# Reshaping a minibinder for a Cro/CI family regulator

A tyrosine stands on one of the target's helices, offering a broad aromatic surface beside a glutamine and a turn away from a glycine. The target is a Cro/CI family transcriptional regulator from Comamonadaceae, and its designed partner is a 93-residue minibinder.

Target sequence: MKPSALLAYFGSQAAIARTLGCSQPSVNEWFEKDSVPEGRQYQAQLATNGELVADRPADRAAALGLSPGGAAHCLSPSVSEGAHA

Starting binder: SLPIVIEVYDPDGPPMRIFIGEQNGTVEIFIWLKDEDLDGPPAQIIALPRPSREEIEAVRKKVYKMARADGISEEEAQKAARRAADAVRALAA

Predicted starting complex, target first:
Amino acid sequence: MKPSALLAYFGSQAAIARTLGCSQPSVNEWFEKDSVPEGRQYQAQLATNGELVADRPADRAAALGLSPGGAAHCLSPSVSEGAHA
Amino acid sequence: SLPIVIEVYDPDGPPMRIFIGEQNGTVEIFIWLKDEDLDGPPAQIIALPRPSREEIEAVRKKVYKMARADGISEEEAQKAARRAADAVRALAA
């Protein structure tokens, strides 16, 4: 999202700063640069329940230590659950 | 509603921070290590559509492992792991 979207949702730079737990001078810098830092975009997405969406360049979701292409069941300690069959 | 924020205590520096929220049945977890700026990208992003019990346990294990690798004490790492898993479970309900 752009800083203007934050302003439209929250109503003021002070409200943005209060919600995201950062200083208003930091928020003002985002408006001067027309850019919201990546981490603050994720925080804003969560704070708005996804009404504001972070600029996610590519799928960066990492599995929970699961294999990169695998599902959660790939973590089963017994891989030979049909060993006798 | 507001995201759940877990600050993982470390006596030697800033806390490790975990943000957890839910949208349309998908739980998202963002983890910053204790030396990372919250403006920058998180060290870990996890997105779980309709998290299962196995995935919730995997969150517990992942948070514990990351906290220990980041130098967090055993006690605080276990506490953070439990709180993260509980938060995922609560948001998935």

Every structure and every effect on binding here is computed, not measured.

That tyrosine is Y42, and at the start the binder's F30, P42 and I45 gather around it. Binder W32 covers target G39, while a binder loop carrying L38 and D39 hydrogen-bonds to the same helix. Each round alters the current lead, the best design so far.

## Round 1: L38F+I45Y+P49F

With L38F+I45Y+P49F, predicted affinity is far lower. Originally, the binder's L38 backbone hydrogen-bonds to target Q43, I45 rests against target Y42 and R60, and P49 has no stable partner. The variant cannot be placed reliably, and no single new ring can be blamed.

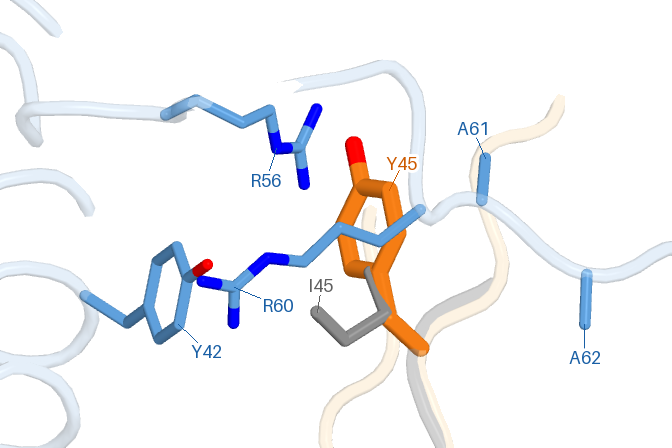
I45Y overlaid on the earlier pose near target Y42 and R60, with the old side chain gray, the new one orange and target residues blue. Dashes in these pictures mark polar contacts in a single prediction; only those that persist from model to model count as bonds in the text.

## Round 2: I45V

The I45V variant is predicted to bind far more weakly. Valine is just one carbon smaller than isoleucine, yet no convincing pose emerges. This strand position may need more reach to meet the target around Y42 and R60.

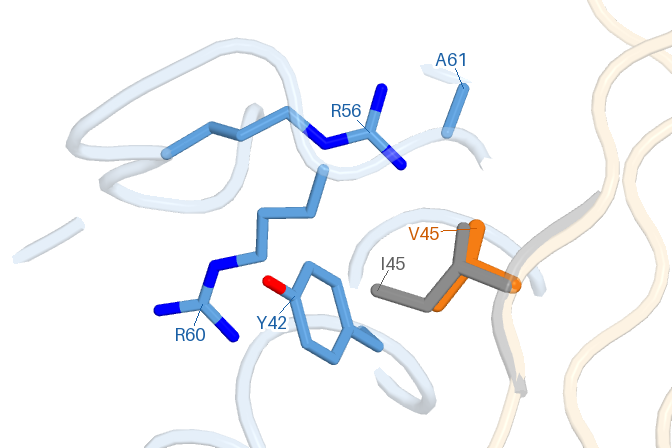
I45V overlaid on the earlier pose, beside target Y42, R56 and R60.

## Round 3: E28H+L38Y+A47M

E28H+L38Y+A47M ranks worse. Binder E28 has a hydrogen bond to target Q45 and a salt bridge to R56, which a mostly neutral histidine would struggle to replace. That could contribute, but the new pose is uncertain and the other changes are not separated out.

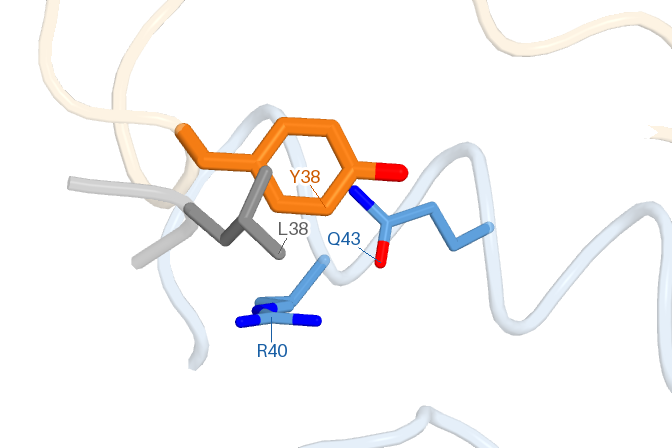
L38Y with target R40 and Q43.

## Round 4: F19D+I45Y+P49F

F19D+I45Y+P49F is predicted to bind far more tightly and becomes the current lead. Where binder F19 leaned on target Q43, the small, charged D19 only grazes Q43 and L46. The larger Y45 keeps target R60 but trades Y42 for A58, and F49 finds no lasting contact.

The binder shifts, bringing its P41 against target E38 and its R17 near the like-charged target R40, while its E28 loses the hydrogen bond to Q45. Round 1 shares I45Y+P49F, so that pair's value seems to depend on its company.

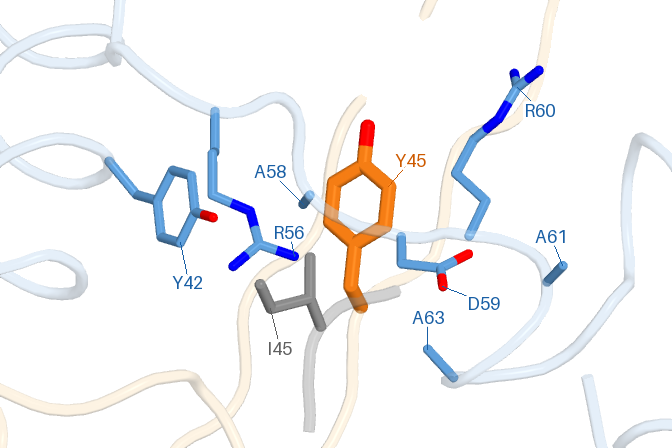
I45Y among target Y42, A58, D59 and R60.

## Round 5: K62D

K62D leaves predicted affinity about the same, and the lead stays. The binder shifts, and both this helix position's faint contact and I46's packing with target L64 disappear. Neither seems essential here.

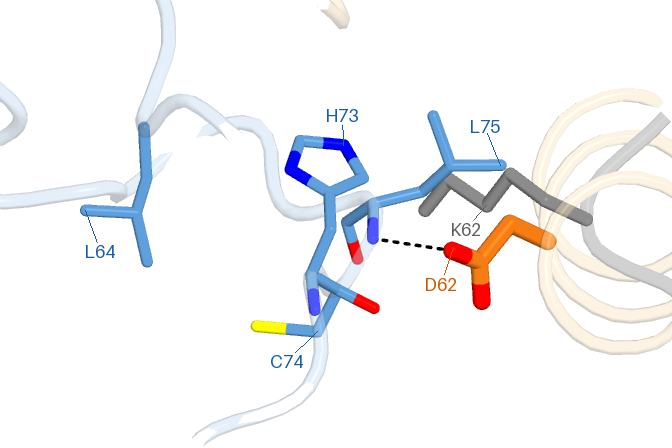
K62D near target L64, H73, C74 and L75.

## Round 6: F30M+Y45F+I46V

F30M+Y45F+I46V is expected to be a much weaker binder. In the lead, binder F30 nestles among target Y42, L46 and A58, Y45 meets A58 and R60, and I46 meets L64. Removing a ring, a hydroxyl and a carbon together leaves no dependable pose, and their individual costs are unknown.

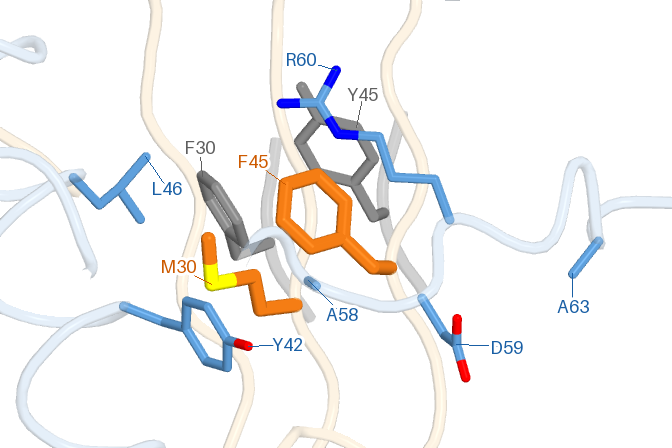
Y45F and F30M with target Y42, L46, A58 and R60.

## Round 7: A47L

A47L ranks about level with the current lead and is not kept. The binder's alanine has no regular partner, and the longer leucine only brushes target C74 and L75, apparently burying too little surface to matter.

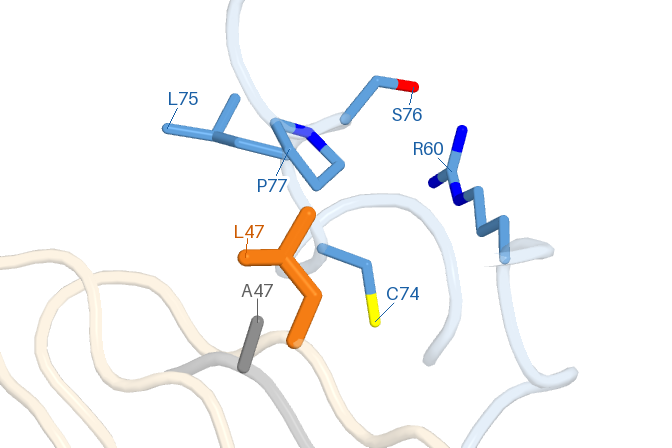
A47L beside target R60, C74 and L75.

## Round 8: L38I

Predicted affinity is lower with L38I. The backbone hydrogen bond to target Q43 survives, and isoleucine even adds packing against R40, so the contacts do not explain the loss. Branching close to the backbone may suit this loop poorly.

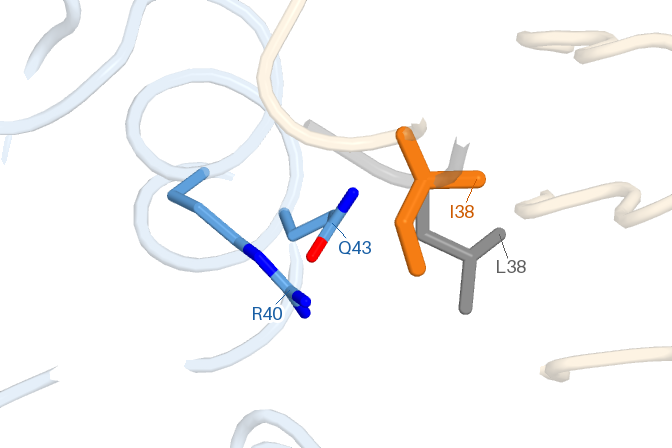
L38I next to target R40 and Q43.

## Round 9: W32A

W32A ranks far worse. The binder's tryptophan lies over target G39 and Q43, and with alanine the complex has no clear arrangement. Glycine leaves room on a helix surface that a broad ring can fill and a methyl group probably cannot.

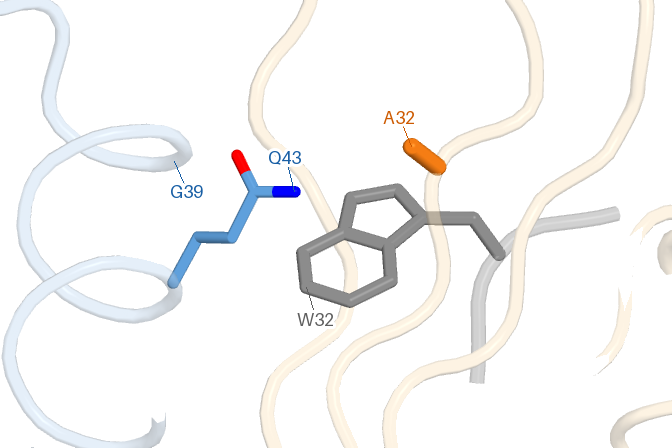
W32A facing target G39 and Q43.

## Round 10: D19N

After D19N, the design is predicted to bind much more weakly. Binder D19 only skims target Q43 and L46, yet its neutral look-alike yields no trustworthy pose. The negative charge appears to matter in this lead, though its direct contacts do not show why.

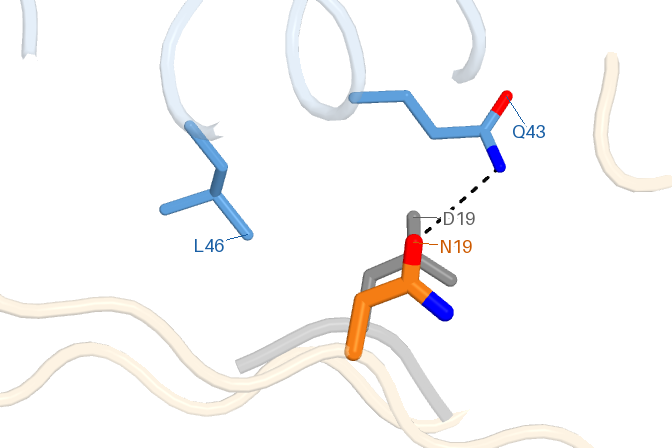
D19N with target Q43 and L46.

## Round 11: Q23R+W32F+D39S

Q23R+W32F+D39S is expected to be a weaker binder. R23 settles against target N49, while the smaller F32 keeps target G39 but loses Q43. Binder D39 had packed against target P37, bonded backbone to backbone with E38 and G39, and formed a salt bridge with R40. Serine retains only the E38 bond.

The pose moves, and binder L38 exchanges its bond to target Q43 for backbone bonds to G39 and R40. The lost salt bridge is a plausible cost, but it is not tested alone.

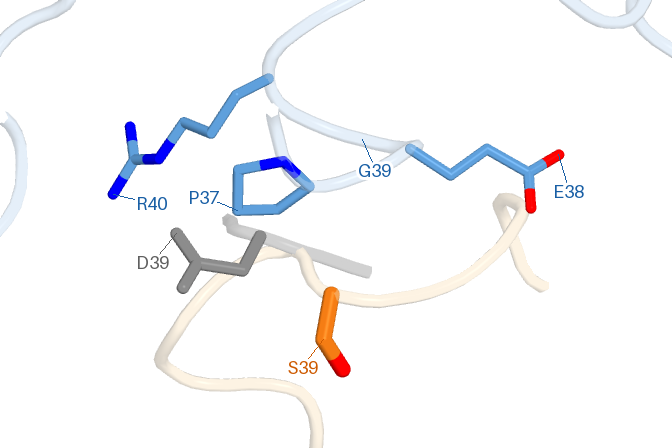
D39S alongside target P37, E38, G39 and R40.

## Round 12: L38K

L38K raises predicted affinity and joins the current lead. Lysine keeps the backbone bond to target Q43. Elsewhere, binder R17 gains packing with Q43, and E28 and Y45 with target V79, while S1 loses its backbone bond to target N49. The benefit may therefore be indirect.

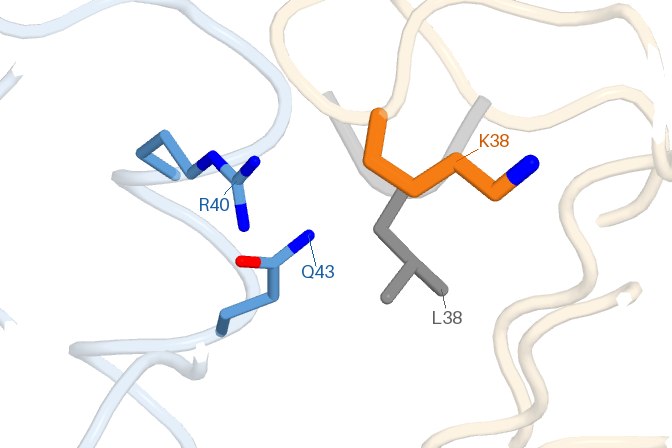
L38K near target R40 and Q43.

## Round 13: E55W

E55W is predicted to bind far more weakly. The glutamate, on the binder's first helix, sits against target L66 and A72. Tryptophan may be too bulky there, or the charge may be missed; the variant's placement is too uncertain to tell.

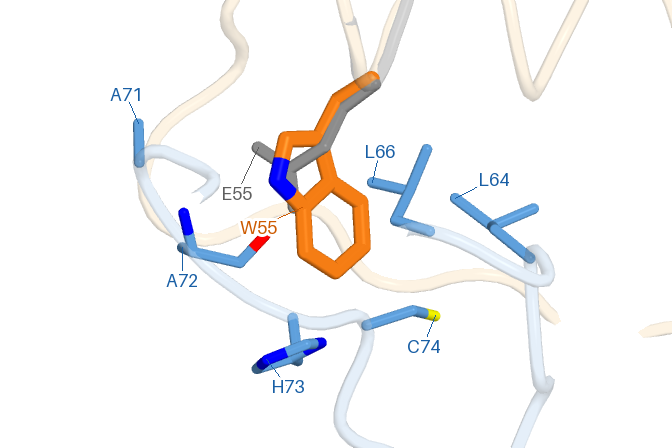
E55W overlaid on the earlier pose, among target L64, L66 and A72.

## Round 14: V59D

Predicted affinity falls steeply with V59D. The binder's valine makes only glancing contact with target L64, and the variant has no reliable pose. A charge here might disturb a greasy patch or the binder's own helix packing.

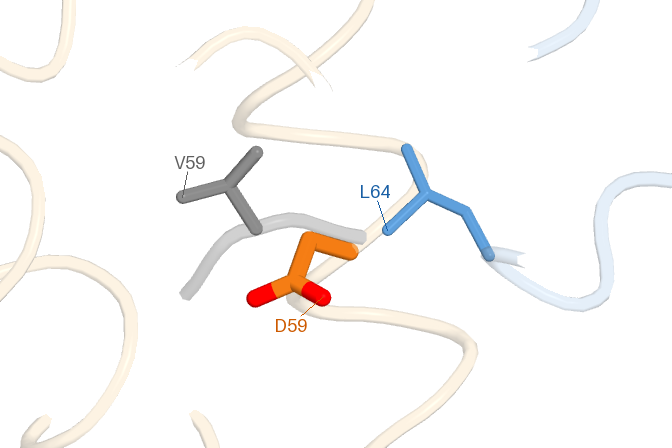
V59D overlaid on the earlier pose, next to target L64.

## Round 15: P41R

P41R ranks much worse. The binder's proline rests on target E38, whereas arginine just reaches L64 in a shifted pose. Binder R17 moves from target Q43 to T19, L20 and G21. Proline's rigidity plausibly helps hold the loop in position.

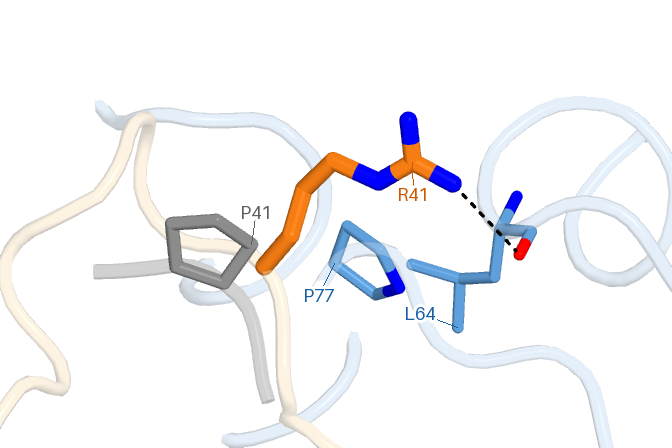
P41R near target L64 and P77, with the old binder overlaid on the new pose.

## Round 16: A47E

A47E makes little difference to predicted affinity, so the lead stands. A light touch on target C74 and L75 gives way to one on R60, without a salt bridge. Packing elsewhere with target V79 and L66 is lost at little apparent cost.

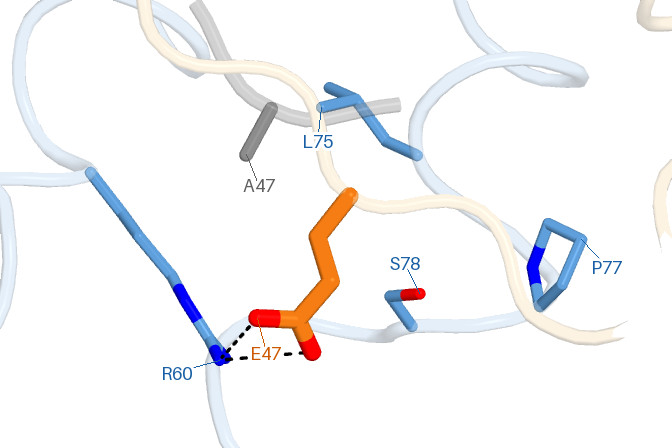
A47E with target R60, L75 and P77.

## Round 17: K38F

K38F is expected to be a stronger binder and becomes the current lead. The backbone bond to target Q43 persists as the pose shifts. Binder D37 gains a backbone hydrogen bond to target R40, while P41 leaves target E38, and E28 and Y45 leave V79.

Phenylalanine may help by repositioning the loop. It also appears in round 1's much lower-ranked design, which differs only in having F19, further evidence for D19.

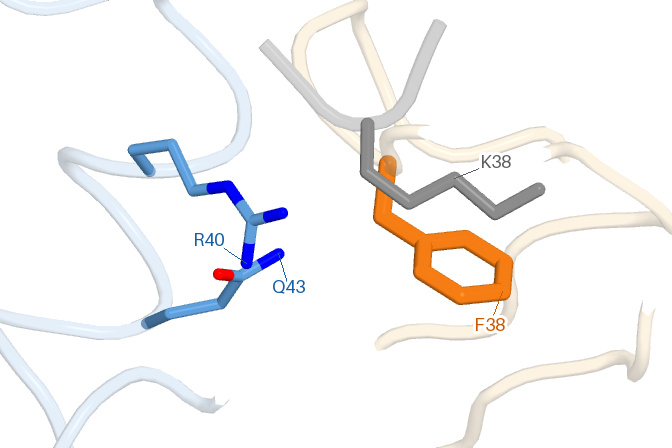
K38F beside target R40 and Q43.

## Round 18: K62R

With K62R, the design ranks worse. The binder's lysine grazes target V79, while arginine has no steady partner and the pose moves. So faint a contact hardly explains the drop, especially as aspartate was tolerated in an earlier lead.

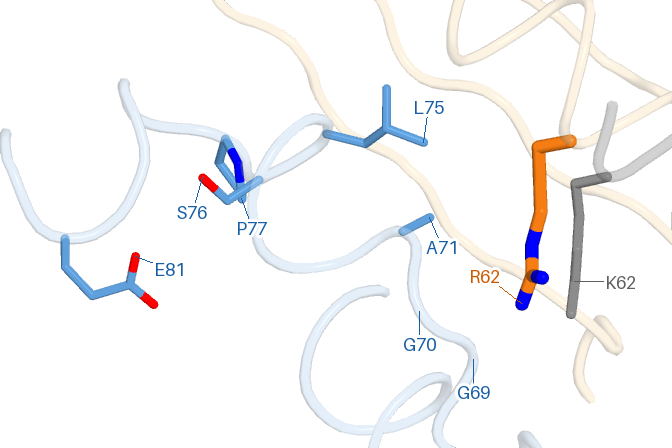
K62R near target L75, S76, P77 and E81.

## Round 19: F30W

F30W gives far lower predicted affinity. The bigger ring keeps target Y42 and A58 but loses L46. As the binder shifts, its D37 and F38 lose their backbone bonds to target R40 and Q43, and F38 turns to G39. Tryptophan seems too large to preserve the fit.

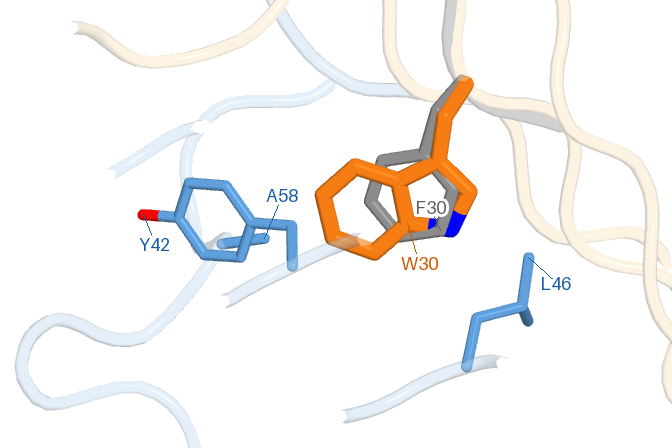
F30W among target Y42, L46 and A58, with the old binder overlaid on the new pose.

## The resulting design

The best design comes from round 17. It carries F19D+L38F+I45Y+P49F relative to the start and is predicted to bind far more tightly.

Final sequence: SLPIVIEVYDPDGPPMRIDIGEQNGTVEIFIWLKDEDFDGPPAQYIALFRPSREEIEAVRKKVYKMARADGISEEEAQKAARRAADAVRALAA

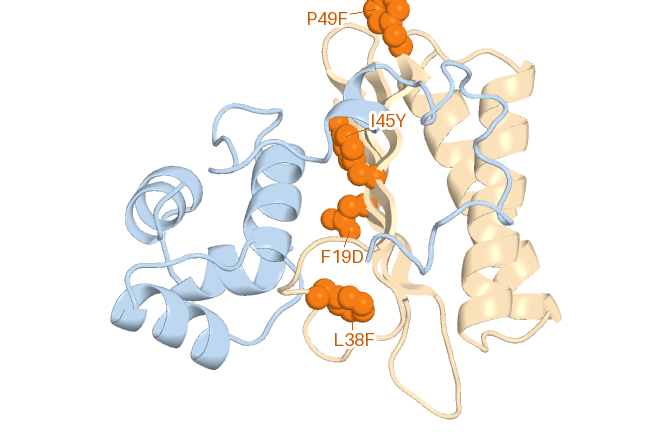
The whole final complex, with the target pale blue, the binder pale orange and side chains that differ from the start as orange spheres.

## What this target wants

The predictions favor well-fitted rings along the target helix bearing Y42. Binder position 30 suits phenylalanine against target Y42, L46 and A58, and position 32 suits tryptophan over G39 and Q43. Binder P3 and P42 extend this packing. Position 45 appears to need reach, supplied in the end by tyrosine against target A58 and D59, though its contribution is never isolated.

They also favor a loop that hydrogen-bonds through its backbone at binder positions 37 to 39, with D39 pairing with target R40. At binder position 38, phenylalanine ranks above lysine, then leucine, then isoleucine, all with D19 present. That aspartate is strongly preferred despite its sparse contacts, while the binder's position 47 is tolerant and its F49 has no demonstrated role.

On the binder, the predictions argue against enlarging F30, cutting W32 to alanine, neutralizing D19, or placing valine at 45, arginine at 41 or 62, tryptophan at 55 or aspartate at 59.